Reshaping an antibody Fv against a Streptomyces MbtH-like protein

The target is an MbtH-like domain-containing protein from Streptomyces, possibly just one domain of it. The binder is an antibody Fv, with VH and VL each numbered sequentially rather than by an antibody scheme.

Target sequence: MKCSARLTNSFAGEWELYVVTDGTSLDWPEHSFERTAPVPTLQERADALALLGYSVADEVAWEWQEIPSGVMDRVELLASVNVQPMGGAA

Starting design: VH: QVQLVQSGGGLVQPGGSLRVSCAASGFTFSGYSMDWVRQAPGKGFEWVGRSWNKRYNYTTEYAASVRGRFTISRHTSEDLLYLELNTVKTEDTAVYFCARDIHNDSDIRMVPLVLDIWGQGTMVTVSS VL: DIQMTQSPSSVSASVGDRVIITCRASQGIINDLAWYQQKPGRAPRLLIYDAKHLQSGVPSRFSGRGSGTEFTLTINSLQPEDFATYYCQQSFIPLLTFGGGTKVEIK

Predicted structure:
């Protein structure tokens, strides 16, 4: 019921989106955008979430943070947002 | 039968070089990211660097303390992971562990960054 | 970097005691925390990941709790083989950082 999605480029610079569920992190649904740039648009994030079976919760904006990085040639970011299962799945 | 067996190490003078090796067996080596972590005598752990898995073209990342001096590489046909320590300093004295990230790319899982299998450790002593 | 602070640095306890070890992160890491056990002269062993999920083969007397910035490892009914140093590690970002360790000594 209460889930969050994370969007980050901290995995070798590639943009990844995944949903934090009640299971272990080995079972979290995820989607790779297979690119280092540009950052996924709101529509791309929504489409990816829909493929995973989730939608962004109403009236909630993505929250961004810059994360500490071991690399010097890019800025690493993490964003999060509350999501919910589509169609009562879950 | 999943295991990591380390070799190499030993005594080296400041400014010198050496290589530590890590042999993987019992799992698909290319599918896992691999890390080096060190432990100075009587101290905790410091992450040294990573070779990402084949999905990310084995790209490497390093802690600031070793960047430019250490090199991580793989011999993929032999399932070997290497750590080359160059221009070593006395503060590099530590036991060096290779470790496997729990995440396997065959499951299309990129998270978490957790080390489930560790090598036995290799002592590197930097001293005059 | 995300700093990980463990307490206490050491604890002495008897067989059968309940031991609680605390780990605090310098920023929120949600549930992305692992616990390791290390015996002298040995490599670490993964005990728990995702704050509370026991790794295969780890006895059920070990449990993890917490979220956000504060986490605990509990050993219910300490056994002689649990003499070791325990470390937490944040798994929130790829730049891995570890706590300073907690040495558990058996009286």

The site spans strands bearing R6, E14, E16 and Y18, a helical turn around S25 and L26, and loops containing F11, W28 and I67 to M72. All structures and outcomes here are computed, so they predict binding and do not measure it. Each round is made from, and compared with, the best design so far, called the reference.

Round 1. VL Y49→Q replaces a framework tyrosine that rests against the target's T24 and L26. The modelled interface deteriorates. The variant has no reliable placement on the target, so new contacts cannot be read, but glutamine may be a poor stand-in for the ring's broad packing surface.

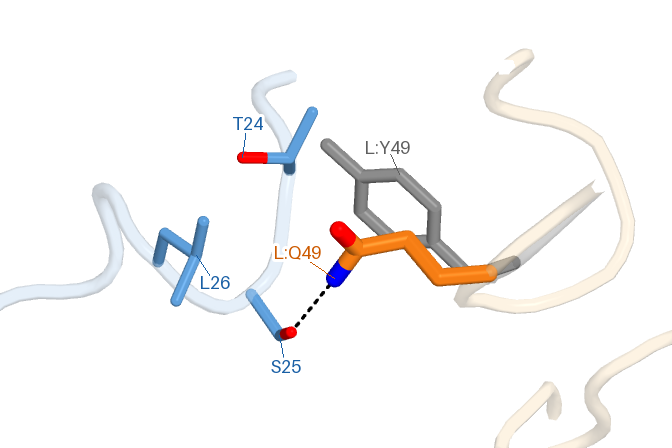
VL Y49→Q beside target T24, S25 and L26, with the old side chain gray, the new one orange and target residues blue. These views use one predicted model apiece and draw its polar contacts as dashes; some don't hold up in repeat predictions, and the text doesn't count them.

Round 2. VH L113→E alters a CDR-H3 leucine that lies against the target's F11. The predicted effect is negative, and the binding geometry becomes uncertain. A carboxylate is costly to remove from water, and a phenyl ring probably offers it little in return.

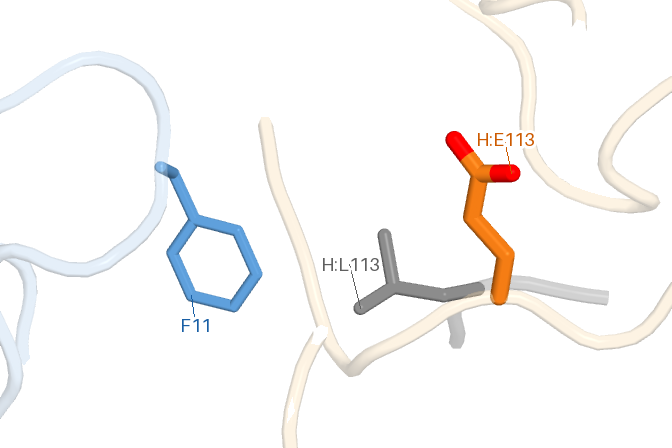
VH L113→E with target F11.

Round 3. VL D50→Y changes a CDR-L2 aspartate that sits against the target's S25, hydrogen bonding to its side chain and backbone. This is computed to be unfavorable. No dependable arrangement emerges, and tyrosine is presumably unable to reproduce the compact carboxylate's paired bonds.

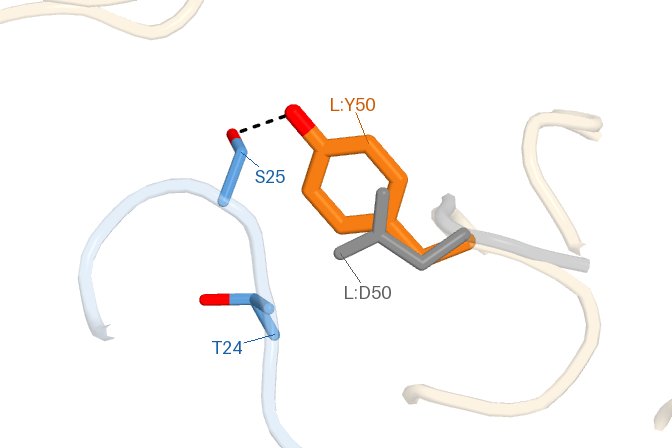
VL D50→Y near target T24 and S25.

Round 4. VH R55→M removes a CDR-H2 arginine that forms salt bridges with the target's E14 and E16 and a hydrogen bond with S32. The modelled interface holds about level, and the reference stays. Methionine finds no lasting partner, but VH R109 now pairs with E14 and touches E16, which may compensate. Contact with the target's Y18 also passes from VH V111 to VH M110.

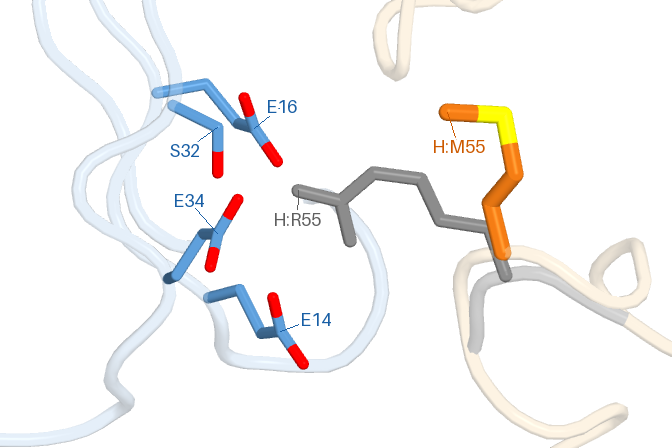
VH R55→M among target E14, E16, S32 and E34.

Round 5. VH L113→A shortens the leucine beside the target's F11. The predicted effect is strongly negative, leaving no trustworthy model of the complex. Alanine is nonpolar but small, so together with the glutamate result this suggests that the position needs both hydrophobicity and reach.

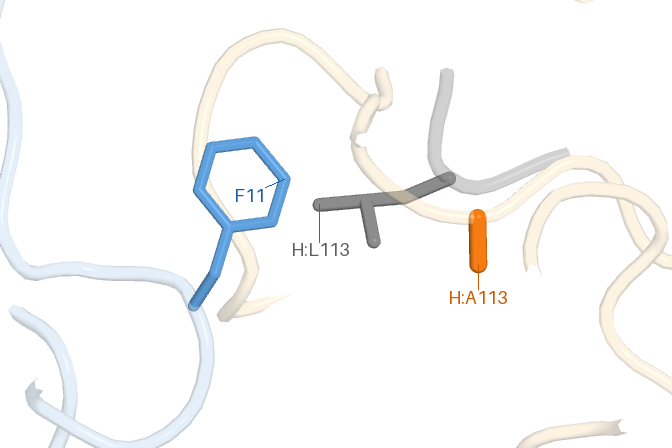
VH L113→A with target F11.

Round 6. VH M110→A + VL I30→L + VL I93→V changes three loops at once. The CDR-H3 methionine touches the target's F11, the CDR-L1 isoleucine touches R6, and the CDR-L3 isoleucine touches I67 and P68. The modelled interface improves, and all three substitutions enter the reference. VH A110 now meets W28, while VL L30 and V93 keep their predecessors' partners. VL F92 gains contact with Q65, and VH V111 loses Y18. Smaller or differently branched nonpolar side chains may fit more easily, but no single substitution can be credited.

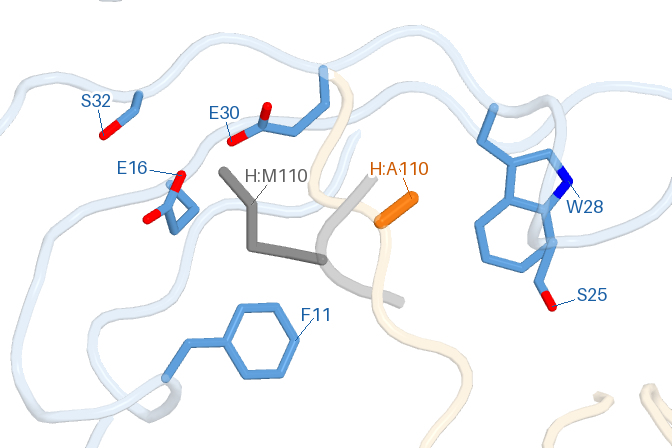
VH M110→A, one of this round's substitutions, with target F11, E16, S25, W28, E30 and S32.

Round 7. VL D32→L exchanges a CDR-L1 aspartate that is salt-bridged to the target's R6. The change is computed to be favorable and is carried forward. Leucine settles against the target's W28, suggesting that covering the indole ring is worth more here than the ion pair. Other contacts adjust too: VH R67 gains a hydrogen bond to the S69 backbone, VH E61 reaches G70 and VL D50 reaches T24, while packing contacts with S25, Q65 and P68 are lost.

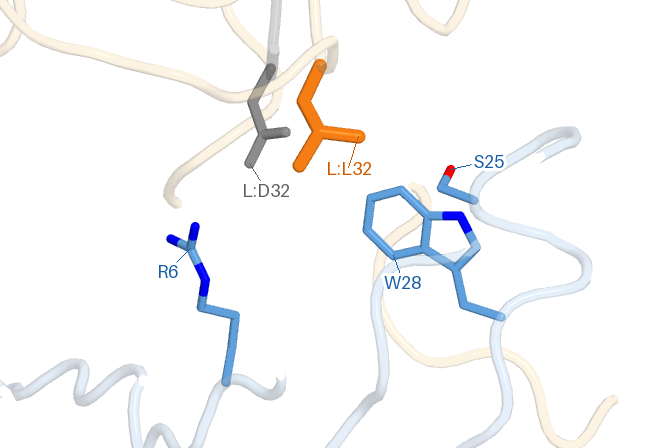
VL D32→L with target R6, S25 and W28.

Round 8. VH A110→N + VH L113→I + VL Y49→D alters residues that, in the current reference, touch the target's E30, F11, and T24 with L26, respectively. The modelled interface deteriorates sharply, and the Fv cannot be placed with confidence. Positions 113 and 49 have already proved sensitive, but the effects of added polarity, altered branching and a lost ring cannot be separated.

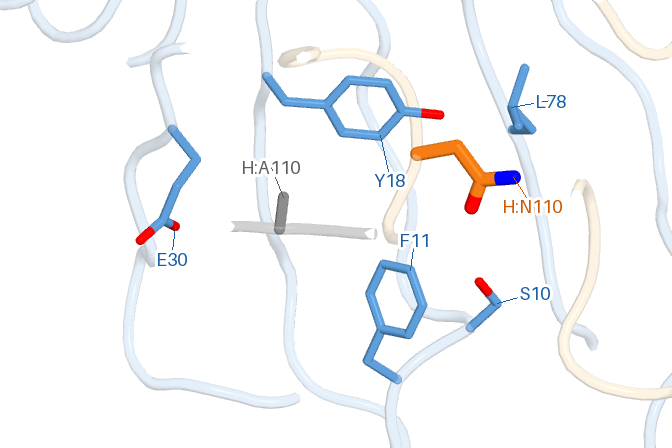
VH A110→N, with the variant laid onto the earlier design's pose, near target S10, F11, Y18, E30 and L78.

Round 9. VH I102→V trims a CDR-H3 residue that only grazes the target's L26. The predicted effect is neutral, so isoleucine stays. Valine makes no consistent contact, and VL Q27 loses its hydrogen bond to the target's Q65. Neither interaction seems to contribute much.

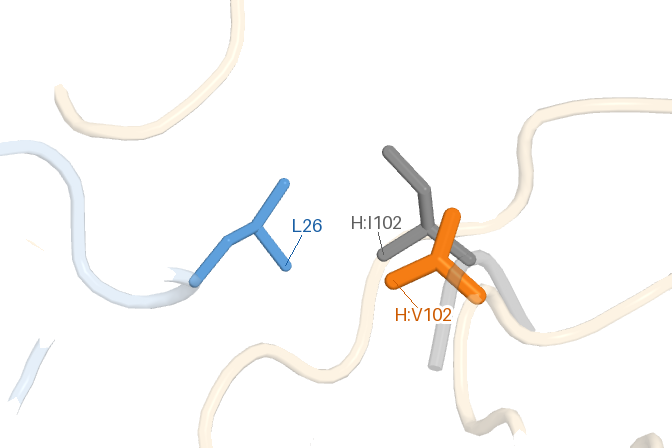
VH I102→V beside target L26.

Round 10. VH R55→K keeps the positive charge at the position that engages the target's E14, E16 and S32. The computed outcome is essentially unchanged, and arginine is retained. Lysine merely brushes E16, while VH V111 gains contact with S25. Since methionine is also tolerated, these salt bridges appear dispensable, perhaps because water competes well for the charges.

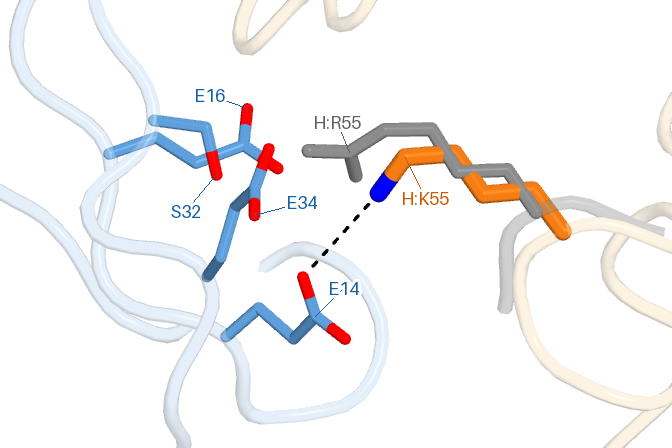
VH R55→K among target E14, E16, S32 and E34.

Round 11. VH W52→R replaces a CDR-H2 tryptophan lying against the target's F11 and A12. This is computed to be highly unfavorable. Arginine still touches both and adds a hydrogen bond to the S10 backbone. However, VH L113 loses F11, and the bonds from VH R55 to S32 and from VH R67 to S69 disappear. The rigid indole probably supports the surrounding packing in a way that a flexible, charged chain cannot.

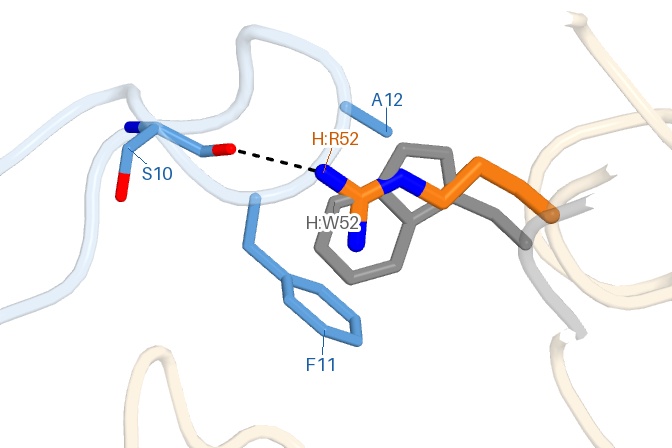
VH W52→R with target S10, F11 and A12.

Round 12. VL L95→V shortens a CDR-L3 leucine that now contacts the target's P68 and S69. The predicted effect is positive, and valine joins the reference. It touches the same two residues, so the contacts do not explain the gain, though a more compact side chain may sit more comfortably against this loop.

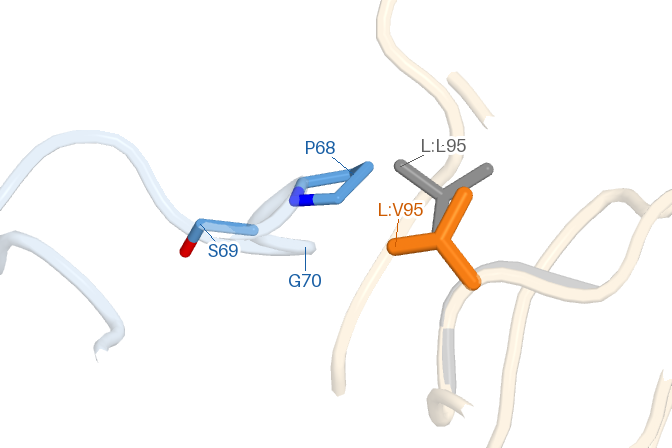
VL L95→V near target P68, S69 and G70.

Round 13. VL N31→R changes a CDR-L1 asparagine that only skims the target's W28. The modelled interface deteriorates severely, with no credible docking arrangement. So slight an original contact does not account for this. One possibility is that a long cation crowds the neighboring leucines or is repelled by the target's R6.

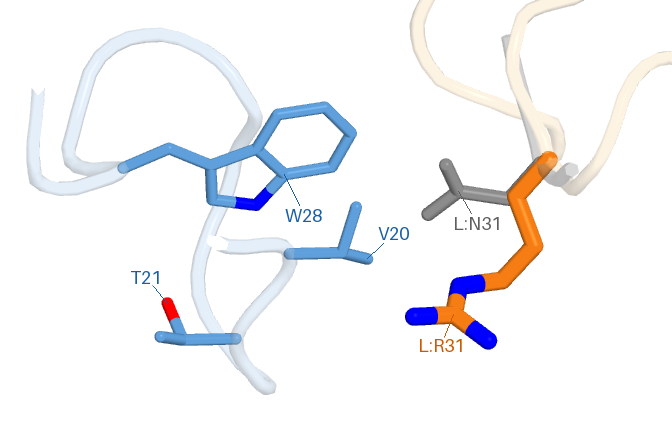
VL N31→R, with the variant laid onto the earlier design's pose, near target V20, T21 and W28.

Round 14. VL L30→T replaces a leucine that by now lies against both R6 and W28 of the target. The predicted effect is markedly negative. Threonine still touches R6 and even hydrogen bonds to it, but no longer reaches W28. The Fv shifts, and VH E61, Y62 and R67 lose contacts with the target's S69 and G70. A larger nonpolar side chain here probably helps hold the overall orientation.

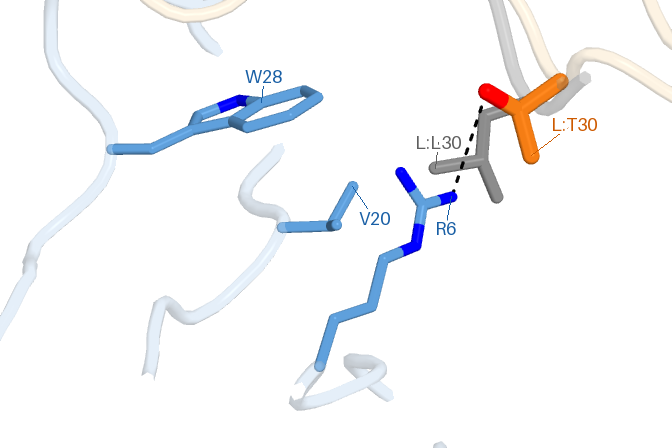
VL L30→T with target R6, V20 and W28.

Round 15. VL D50→S puts a small hydroxyl side chain in place of the aspartate bonded to the target's S25. The substitution is computed to be very unfavorable, and the complex is left poorly defined. With both a larger and a smaller hydroxyl-bearing residue faring worse, the carboxylate's particular hydrogen-bonding geometry is likely what matters.

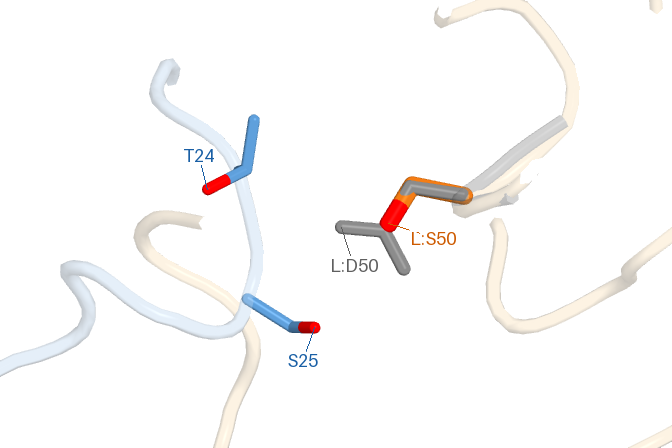
VL D50→S, with the variant laid onto the earlier design's pose, near target T24 and S25.

The best design is the one from round 12, carrying VH M110→A + VL I30→L + VL D32→L + VL I93→V + VL L95→V. Its modelled interface is far better than the starting one, although it is predicted with only moderate confidence.

Final design: VH: QVQLVQSGGGLVQPGGSLRVSCAASGFTFSGYSMDWVRQAPGKGFEWVGRSWNKRYNYTTEYAASVRGRFTISRHTSEDLLYLELNTVKTEDTAVYFCARDIHNDSDIRAVPLVLDIWGQGTMVTVSS VL: DIQMTQSPSSVSASVGDRVIITCRASQGILNLLAWYQQKPGRAPRLLIYDAKHLQSGVPSRFSGRGSGTEFTLTINSLQPEDFATYYCQQSFVPVLTFGGGTKVEIK

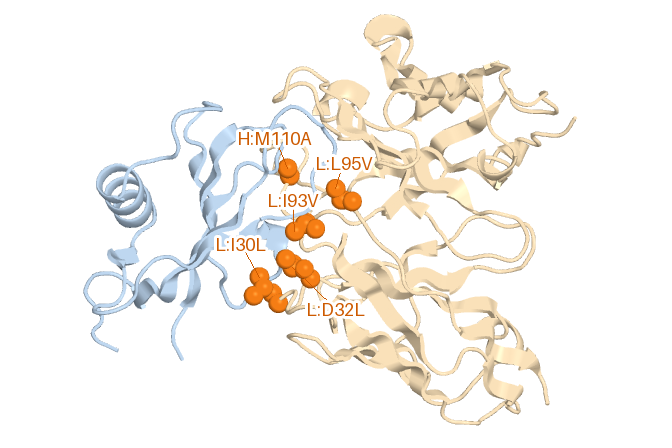
The whole final complex, with the target pale blue, the binder pale orange and side chains that differ from the start as orange spheres.

The predictions favor a binder that covers the target's F11 and W28 with well-fitted nonpolar side chains: tryptophan at VH 52 and leucine at VH 113 for F11, and leucines at VL 30 and 32 for W28. The target's S25 is best met by aspartate at VL 50, with tyrosine kept at VL 49 even though it makes no clear contact in the final model. Compact valine at VL 95 suits the target's P68 and S69, while VH A110 and VL V93 are supported only as part of a combined change. VH 55 and 102 tolerate the substitutions tried.

The predictions argue against placing charge beside F11, shrinking VH L113 or VL L30, replacing the VL D50 carboxylate, or putting arginine at VL 31. On this target, an extra hydrogen bond or a salt bridge appears to be worth less than preserving the packing around the two aromatic rings.